Client: The target is 3-hydroxylacyl-ACP dehydratase from Pseudomonadota: MSKQMYDVTTMLPHQKPMLMVSEIVACDDHSLSARACIEKDNPLLEKDGLFPGHAALELLAQASGLFLGLHVAGEARPGAIVSVRNMQVYTPWLSVNDSLMIETRFLGGSESAAMFQGQVMHHQSVVMEAMLTVSSFPEGGMA

The starting antibody Fv, with VH and VL each numbered sequentially: VH: QVQLVQSGAEVKKPGASVKVSCKASGYTFTFNDISWVRQAPGQGLEWMGVIIFLGPPKYAQKLQGRVTMTTDTSTSTAYMELRSLRSDDTAVYYCARFGVVAFDVWGQGTTVTVSS VL: DIQMTQSPSSLSASVGDRVTITCRASEDILKALSWYQQKPGKAPKLLIYAADDLQTGVPSRFSGSGSGTDFTLTISSLQPEDFATYYCQQSQYLSTFGQGTKLEIK

A model of the two together, with the target as the first chain:
């Protein structure tokens, strides 16, 4: 695969500051690992400058979108969350400049939806974990 | 605290089978894959295969056809069965949890000795 | 299968020395590389994950670097307890361990 295939900025439709995933660390036929950093202009920060642990669900969505982009021909799709199950938040607050690792695992899907299981980690400690379903619509928005 | 606790040592004859258990605790069992890794006396680490939640297990090519890996999610236990044992299967067998791109938690190891 | 080649296979060093161990993958593994320490009779212990992230509880004298095919583990100032065998491991496709590097301390 070319280096452009692993460039997060070309794979996801998000723009900074909403684009939080910065690098793909590993990817195989059923899972993806990625890095992210909580930057000071992150739109999910609360007024005290803290990042709520439950907001890390956005990282799972972005990593799941990256997985779909690598394994589905065509352009990157919006990673809209359709449902969330078994969500547990173990770290209620994170800080600016915290470095995170995201693990997502593809469990199955259809043409319209894909199901993932994922964890967000800070220094090998689980921040949150969840099972999520994301939309997998073709580019151009089907109505 | 995350732990993996394995079943005890085994002595087997060539041609027999062995089944090693690995009980996990301290985490959500289905969120992390369990791999099996063995180490013959004086040798390096050899990855044997992985159990993937809701997916088929994947085995090292060398062991394809002789190994079966399963889980029981109700007891949070992984199993590895190696059939048609040979003397060069003498090794310490480890289970290991796959965390962030690495095996972050290992079982204590199970010694399997195959001798006539 | 992805081959992992460690160098050197063994080495001797003195307390206080800087030690470097290398690992080369036969194909691009991004940063899906980890380093383990194993002492005789013990299970391996994770030192470094994702090529350069230090595992909790591991002394800061250990560090990792690299991406793609070439990776390095460095011990900046060798201590007596660092006598062990060191393994690299890739997790980009299935899993493969390097053959190990035995570090002897005098």
């Amino acid at each position: 695969m070319s280096k452009q295939m692993y460039d997060v900025t070309t794979m996801l439709p998000h723009q900074k500051p909403m684009l939080m995933v910065s690098e793909i660390v590993a990817c195989d036929d059923h899972s993806l690992s990625a890095r992210a950093c909580i930057e000071k202009d992150n739109p999910l920060l609360e007024k005290d400058g803290l990042f709520p642990g439950h907001a890390a669900l956005e990282l799972l969505a972005q990593a799941s979108g990256l997985f779909l982009g690598l394994h589905v021909a065509g352009e990157a799709r919006p990673g809209a969350i359709v449902s969330v199950r078994n969500m547990q938040v173990y770290t209620p607050w994170l800080s600016v400049n915290d470095s995170l690792m995201i693990e997502t695992r593809f469990l199955g899907g259809s043409e319209s939806a894909a199901m993932f299981q994922g964890q967000v980690m800070h220094h090998q400690s689980v921040v949150m974990e969840a099972m999520l379903t994301v939309s997998s619509f073709p580019e151009g928005g089907m109505a | 605290q995350v732990q993996l606790v394995q079943s005890g040592a085994e002595v087997k004859k060539p041609g027999a089978s062995v089944k090693v258990s690995c009980k996990a605790s301290g985490y959500t069992f289905t969120f992390n894959d369990i791999s099996w890794v063995r180490q013959a006396p004086g040798q390096g680490l050899e990855w044997m295969g992985v159990i993937i939640f809701l997916g088929p297990p994947k085995y090292a090519q060398k062991l394809q056809g002789r190994v079966t890996m399963t889980t029981d999610t109700s007891t949070s236990t992984a199993y590895m069965e190696l059939r048609s044992l040979r003397s060069d299967d003498t090794a310490v067998y480890y289970c290991a949890r796959f965390g962030v791109v690495a095996f972050d938690v290992w079982g204590q190891g199970t010694t399997v000795t195959v001798s006539s | 299968d992805i081959q992992m080649t460690q160098s050197p296979s063994s080495l001797s060093a003195s307390v206080g020395d800087r030690v470097t161990i290398t690992c080369r993958a036969s194909e691009d593994i991004l940063k899906a590389l980890s380093w383990y320490q194993q002492k005789p009779g013990k299970a391996p212990k994770l030192l470094i994950y994702a090529a350069d992230d230090l595992q909790t509880g591991v002394p800061s004298r250990f560090s990792g670097s690299g991406s793609g095919t070439d990776f390095t583990l460095t011990i900046s100032s060798l201590q007596p307890e660092d006598f062990a065998t060191y393994y690299c491991q890739q997790s980009q496709y299935l899993s493969t361990f390097g053959q190990g590097t035995k570090l002897e301390i005098k």

Consultant: All structures and outcomes here are computed predictions about the interface, not measurements.

Client: I'm tempted to drop VH F53->E + VH V100->T + VL Y49->H. Would I miss a better binder?

Consultant: No, predicted binding falls sharply. VH V100 packs against the target's M101, M121 and Q124, and VL Y49 against Q124, while VH F53 only grazes the target. The variant has no reliable pose, so the cause is unclear.

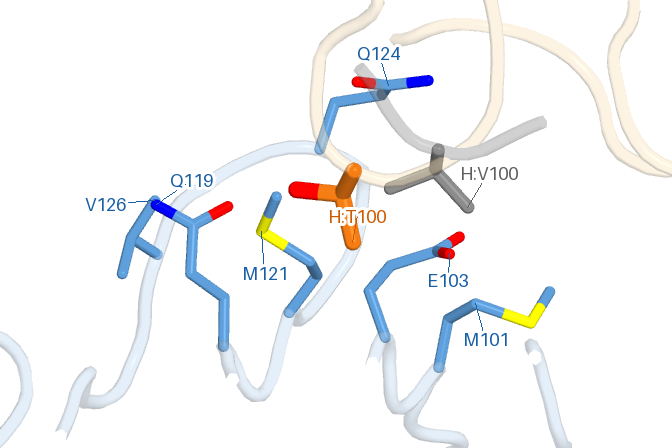
VH V100->T overlaid on the earlier pose near target M101, M121 and Q124, with the old side chain gray, the new orange and the target blue. In every panel, a dashed line is a polar contact in that particular model; the discussion ignores those that don't recur across predictions.

Client: Is binding lost with VH T28->R + VH F53->Y + VL L30->Y?

Consultant: Yes, predicted binding declines. VH R28 turns a hydrogen bond with target E129 into a salt bridge, and VH Y53 remains peripheral. But VL Y30 trades leucine's packing on target Y6, V25 and A26 for I24 alone, suggesting a poorer fit.

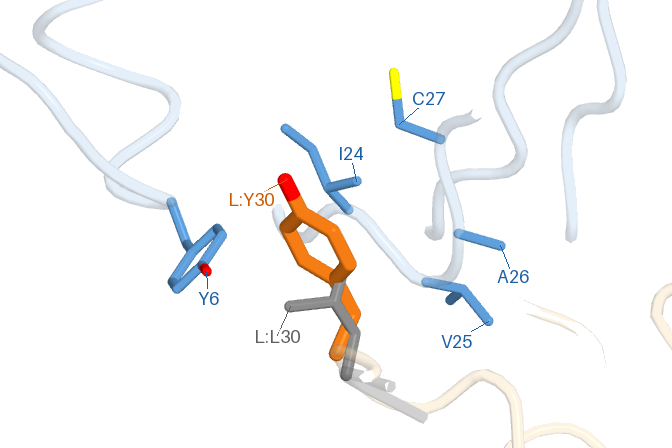
VL L30->Y near target Y6, I24, V25 and A26.

Client: Tell me what VH F31->I + VH D33->W + VH K58->R does to affinity.

Consultant: It lowers predicted affinity greatly, leaving no dependable pose. In CDR-H1, F31 lies across target Q117, G118, Q119, E129 and A130, and D33 pairs with target R105, a salt bridge tryptophan cannot make. VH K58->R at least keeps the charge facing target D29.

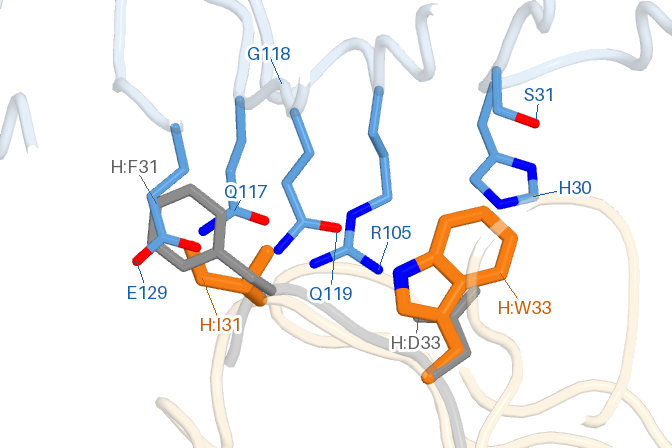
VH F31->I + VH D33->W overlaid on the earlier pose near target R105, Q117 and Q119.

Client: Would VH F31->K + VL L30->W + VL Q92->D strengthen the grip?

Consultant: No, the modelled grip is far weaker, with no trustworthy pose. The replacements alter two hydrophobic contacts and the glutamine that hydrogen-bonds to target C27's backbone. Any could be responsible.

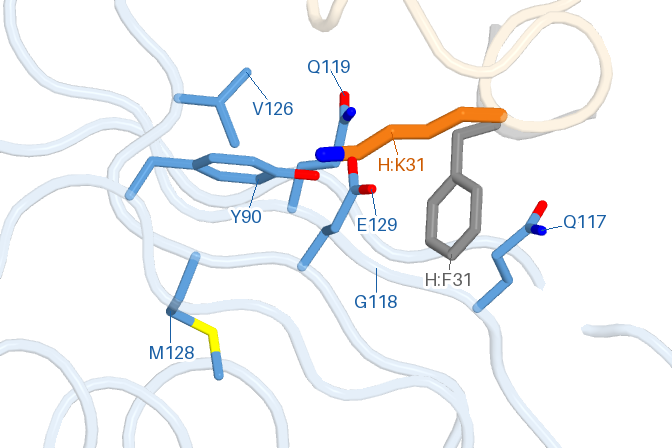
VH F31->K overlaid on the earlier pose near target Q117, Q119 and E129.

Client: Does VH F31->I + VL Y49->L + VL D52->M bind better or worse than the working design?

Consultant: Much worse, by prediction, and its placement is uncertain. Two aromatic rings that pack on the target disappear, and methionine cannot reproduce VL D52's salt bridge to target R35.

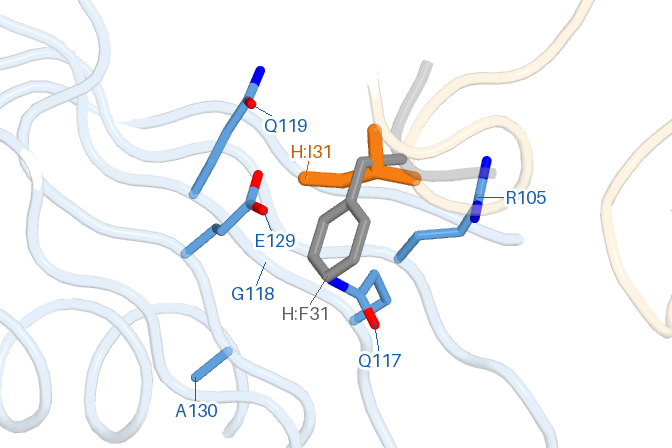
VH F31->I near target Q117, G118, Q119 and E129.

Client: Would dropping VH F53->Y + VH G99->R + VH V100->S mean missing a better binder?

Consultant: Yes, keep it; predicted binding improves, making this the working design. In CDR-H3, G99 only brushed target E103, whereas R99 packs on target M121 and Q124 and hydrogen-bonds to Q124's backbone. VH S100 keeps valine's contact with target M101 and hydrogen-bonds to Q124. VH Y53 settles against target Q117. Together these seem to outweigh lost CDR-H1 contacts, including VH T28's bond to target E129.

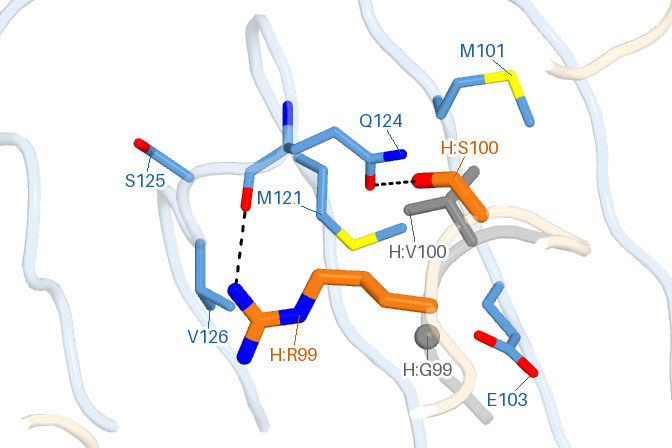
VH V100->S + VH G99->R near target M101, M121 and Q124.

Client: Is binding lost with VH D33->N + VH S100->R + VL D53->S?

Consultant: Yes, predicted binding drops steeply, without a credible pose. Neutralizing the aspartates removes charge partners for target R105 and R35, while a bulky arginine displaces the serine bonded to target Q124. Their effects can't be separated.

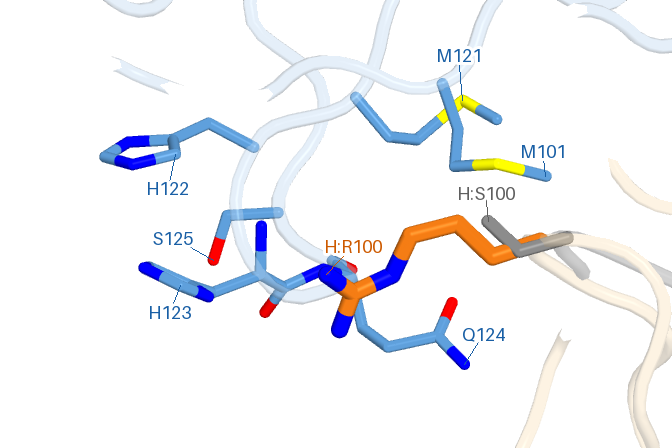
VH S100->R overlaid on the earlier pose near target M101, M121 and Q124.

Client: What does VH I52->S + VH L54->M + VH F98->L do to affinity?

Consultant: It raises predicted affinity, and becomes the working design. The replaced positions don't explain why: VH S52 eases away from target R105, VH M54 keeps target L107 but loses Q117, and VH 98 has no lasting contact either way. The benefit may be indirect, since VH T28, F31 and N32 recover contacts with target E129, A130 and Q119, respectively.

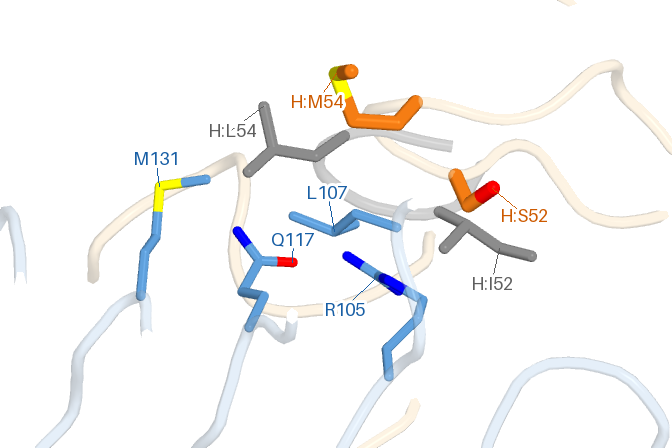
VH L54->M + VH I52->S near target R105, L107 and Q117.

Client: Would VH F31->Y + VH S100->R + VL D53->F tighten the grip?

Consultant: No, it loosens greatly in the model. VH Y31 keeps none of phenylalanine's steady packing, and VL F53 merely rests against target R35 where aspartate formed a salt bridge. VH R100 reaches target M121 and H123's backbone but gives up serine's bond to Q124.

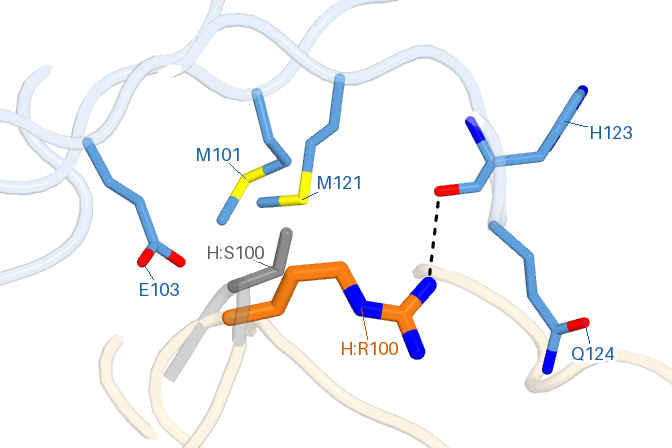
VH S100->R near target M101, M121, H123 and Q124.

Client: Tell me whether VH F31->W + VH S100->G + VL D52->E leaves binding better or worse.

Consultant: Worse, as computed. VH W31 keeps most of the packing but misses target G118. VH G100 loses serine's hold on target M101, E103 and Q124. The longer VL E52 still pairs with target R35, but approaches target E23, which may repel it.

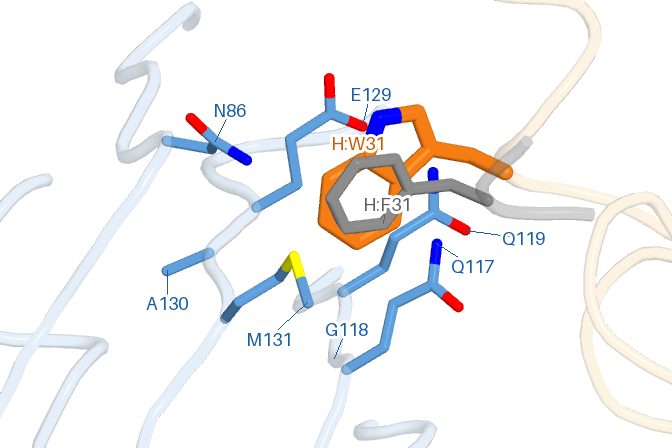
VH F31->W near target Q117, G118, Q119 and E129.

Client: I'm tempted to drop VH S52->P + VH R99->K + VH S100->T. Would I miss anything?

Consultant: No, expected binding declines. VH P52 stays marginal, like serine. VH K99 and T100 still pack on target M121 and M101, respectively, but both lose their hydrogen bonds to Q124. Similar chemistry apparently isn't enough here; shape seems to matter too.

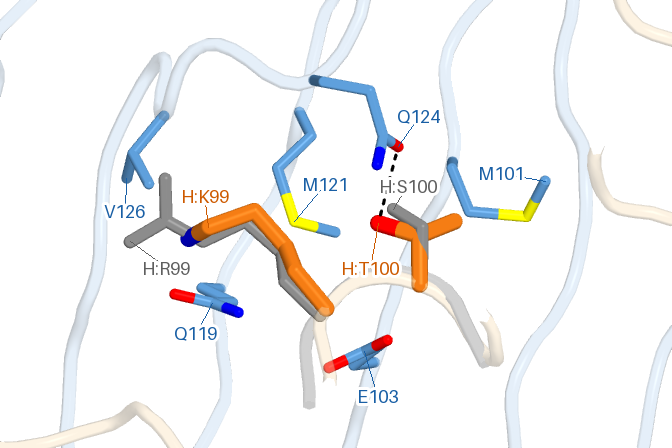
VH R99->K + VH S100->T near target M101, M121 and Q124.

Client: Is binding lost with VH F31->I + VH S100->G + VL A50->S?

Consultant: Yes, the predicted loss is large. VH I31 only skims the target, suggesting a branched chain can't cover the strands as a flat ring does. VH G100 keeps its backbone bond to target E103 but loses Q124, and both it and VL S50 stop packing on target M101.

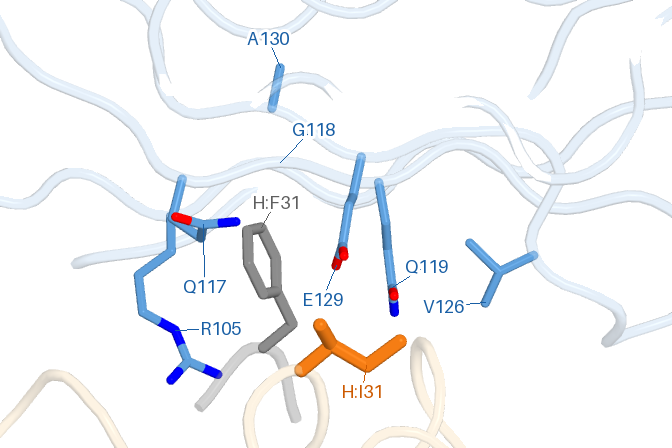
VH F31->I near target Q119, V126 and E129.

Client: Tell me what VH F31->Y + VH S100->G + VL Y49->G does to affinity.

Consultant: It lowers predicted affinity sharply. This time VH Y31 retains much of the packing, though not on target G118 or A130. The glycines remove two side chains holding target Q124, and VH R99 loses contacts there too, which plausibly contributes.

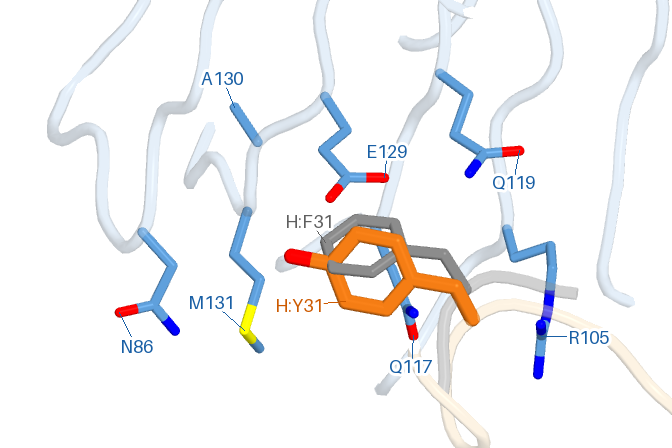
VH F31->Y near target R105, Q117, Q119 and E129.

Client: Would VH D104->Y + VL I29->K + VL Y49->R strengthen the grip?

Consultant: No, the predicted grip is far weaker, with no convincing pose. VH D104 and VL I29 hardly reach the target, though they may support their loops. Arginine replaces the framework ring packed on target Q124. The cause remains unresolved.

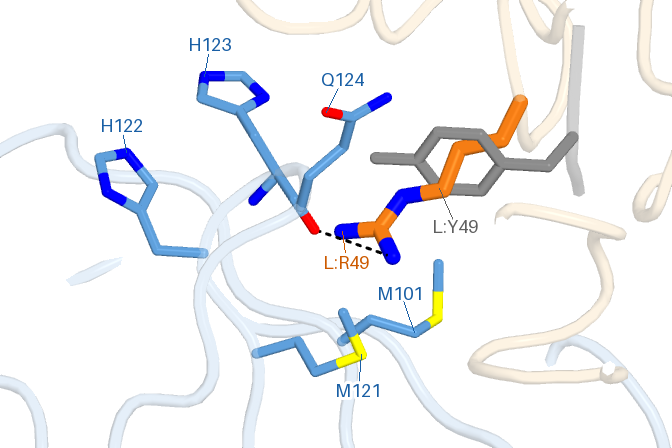
VL Y49->R overlaid on the earlier pose near target H123 and Q124.

Client: Is VH R99->N + VH S100->T + VL L30->F better or worse than the working design?

Consultant: Far worse in the prediction, with no reliable placement. Asparagine probably lacks arginine's reach to target M121 and Q124, threonine adds a branch beside it, and phenylalanine may crowd leucine's spot by target Y6 and V25.

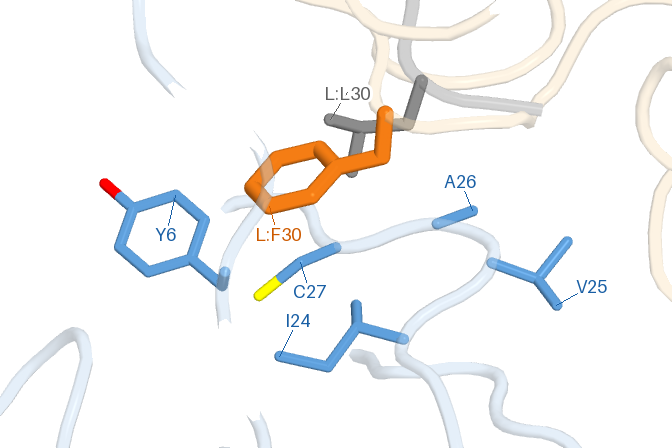
VL L30->F overlaid on the earlier pose near target Y6, V25 and A26.

Client: Which design is best overall?

Consultant: The one carrying VH I52->S + F53->Y + L54->M + F98->L + G99->R + V100->S, predicted to bind far better than the start, with a confidently modelled interface: VH: QVQLVQSGAEVKKPGASVKVSCKASGYTFTFNDISWVRQAPGQGLEWMGVISYMGPPKYAQKLQGRVTMTTDTSTSTAYMELRSLRSDDTAVYYCARLRSVAFDVWGQGTTVTVSS VL: DIQMTQSPSSLSASVGDRVTITCRASEDILKALSWYQQKPGKAPKLLIYAADDLQTGVPSRFSGSGSGTDFTLTISSLQPEDFATYYCQQSQYLSTFGQGTKLEIK

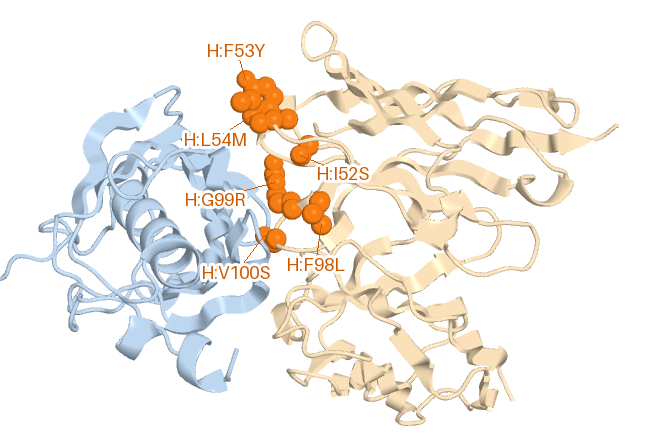
The final complex, with the target pale blue, the binder pale orange and side chains differing from the start as orange spheres.

Client: What does this target want from a binder?

Consultant: The predictions favor phenylalanine at VH 31 across the target's Q117 and E129 strands, flanked by hydrogen bonds from VH T28, T30 and N32. In CDR-H3 they favor long R99 and small, polar S100, which engage target M121, M101 and Q124 alongside VL Y49. They favor aspartates facing the target's arginines, VH D33 at R105 and VL D52 and D53 at R35, with VL K31 opposite target E23. Aliphatic side chains suit VL 30 by target V25 and VH 54 by L107.

Designs that replace VH F31 or VL Y49, put aromatics at VL 30, neutralize those aspartates or lose the bonds to target Q124 all fare worse in the predictions. Every replacement came with others, so these preferences are inferences.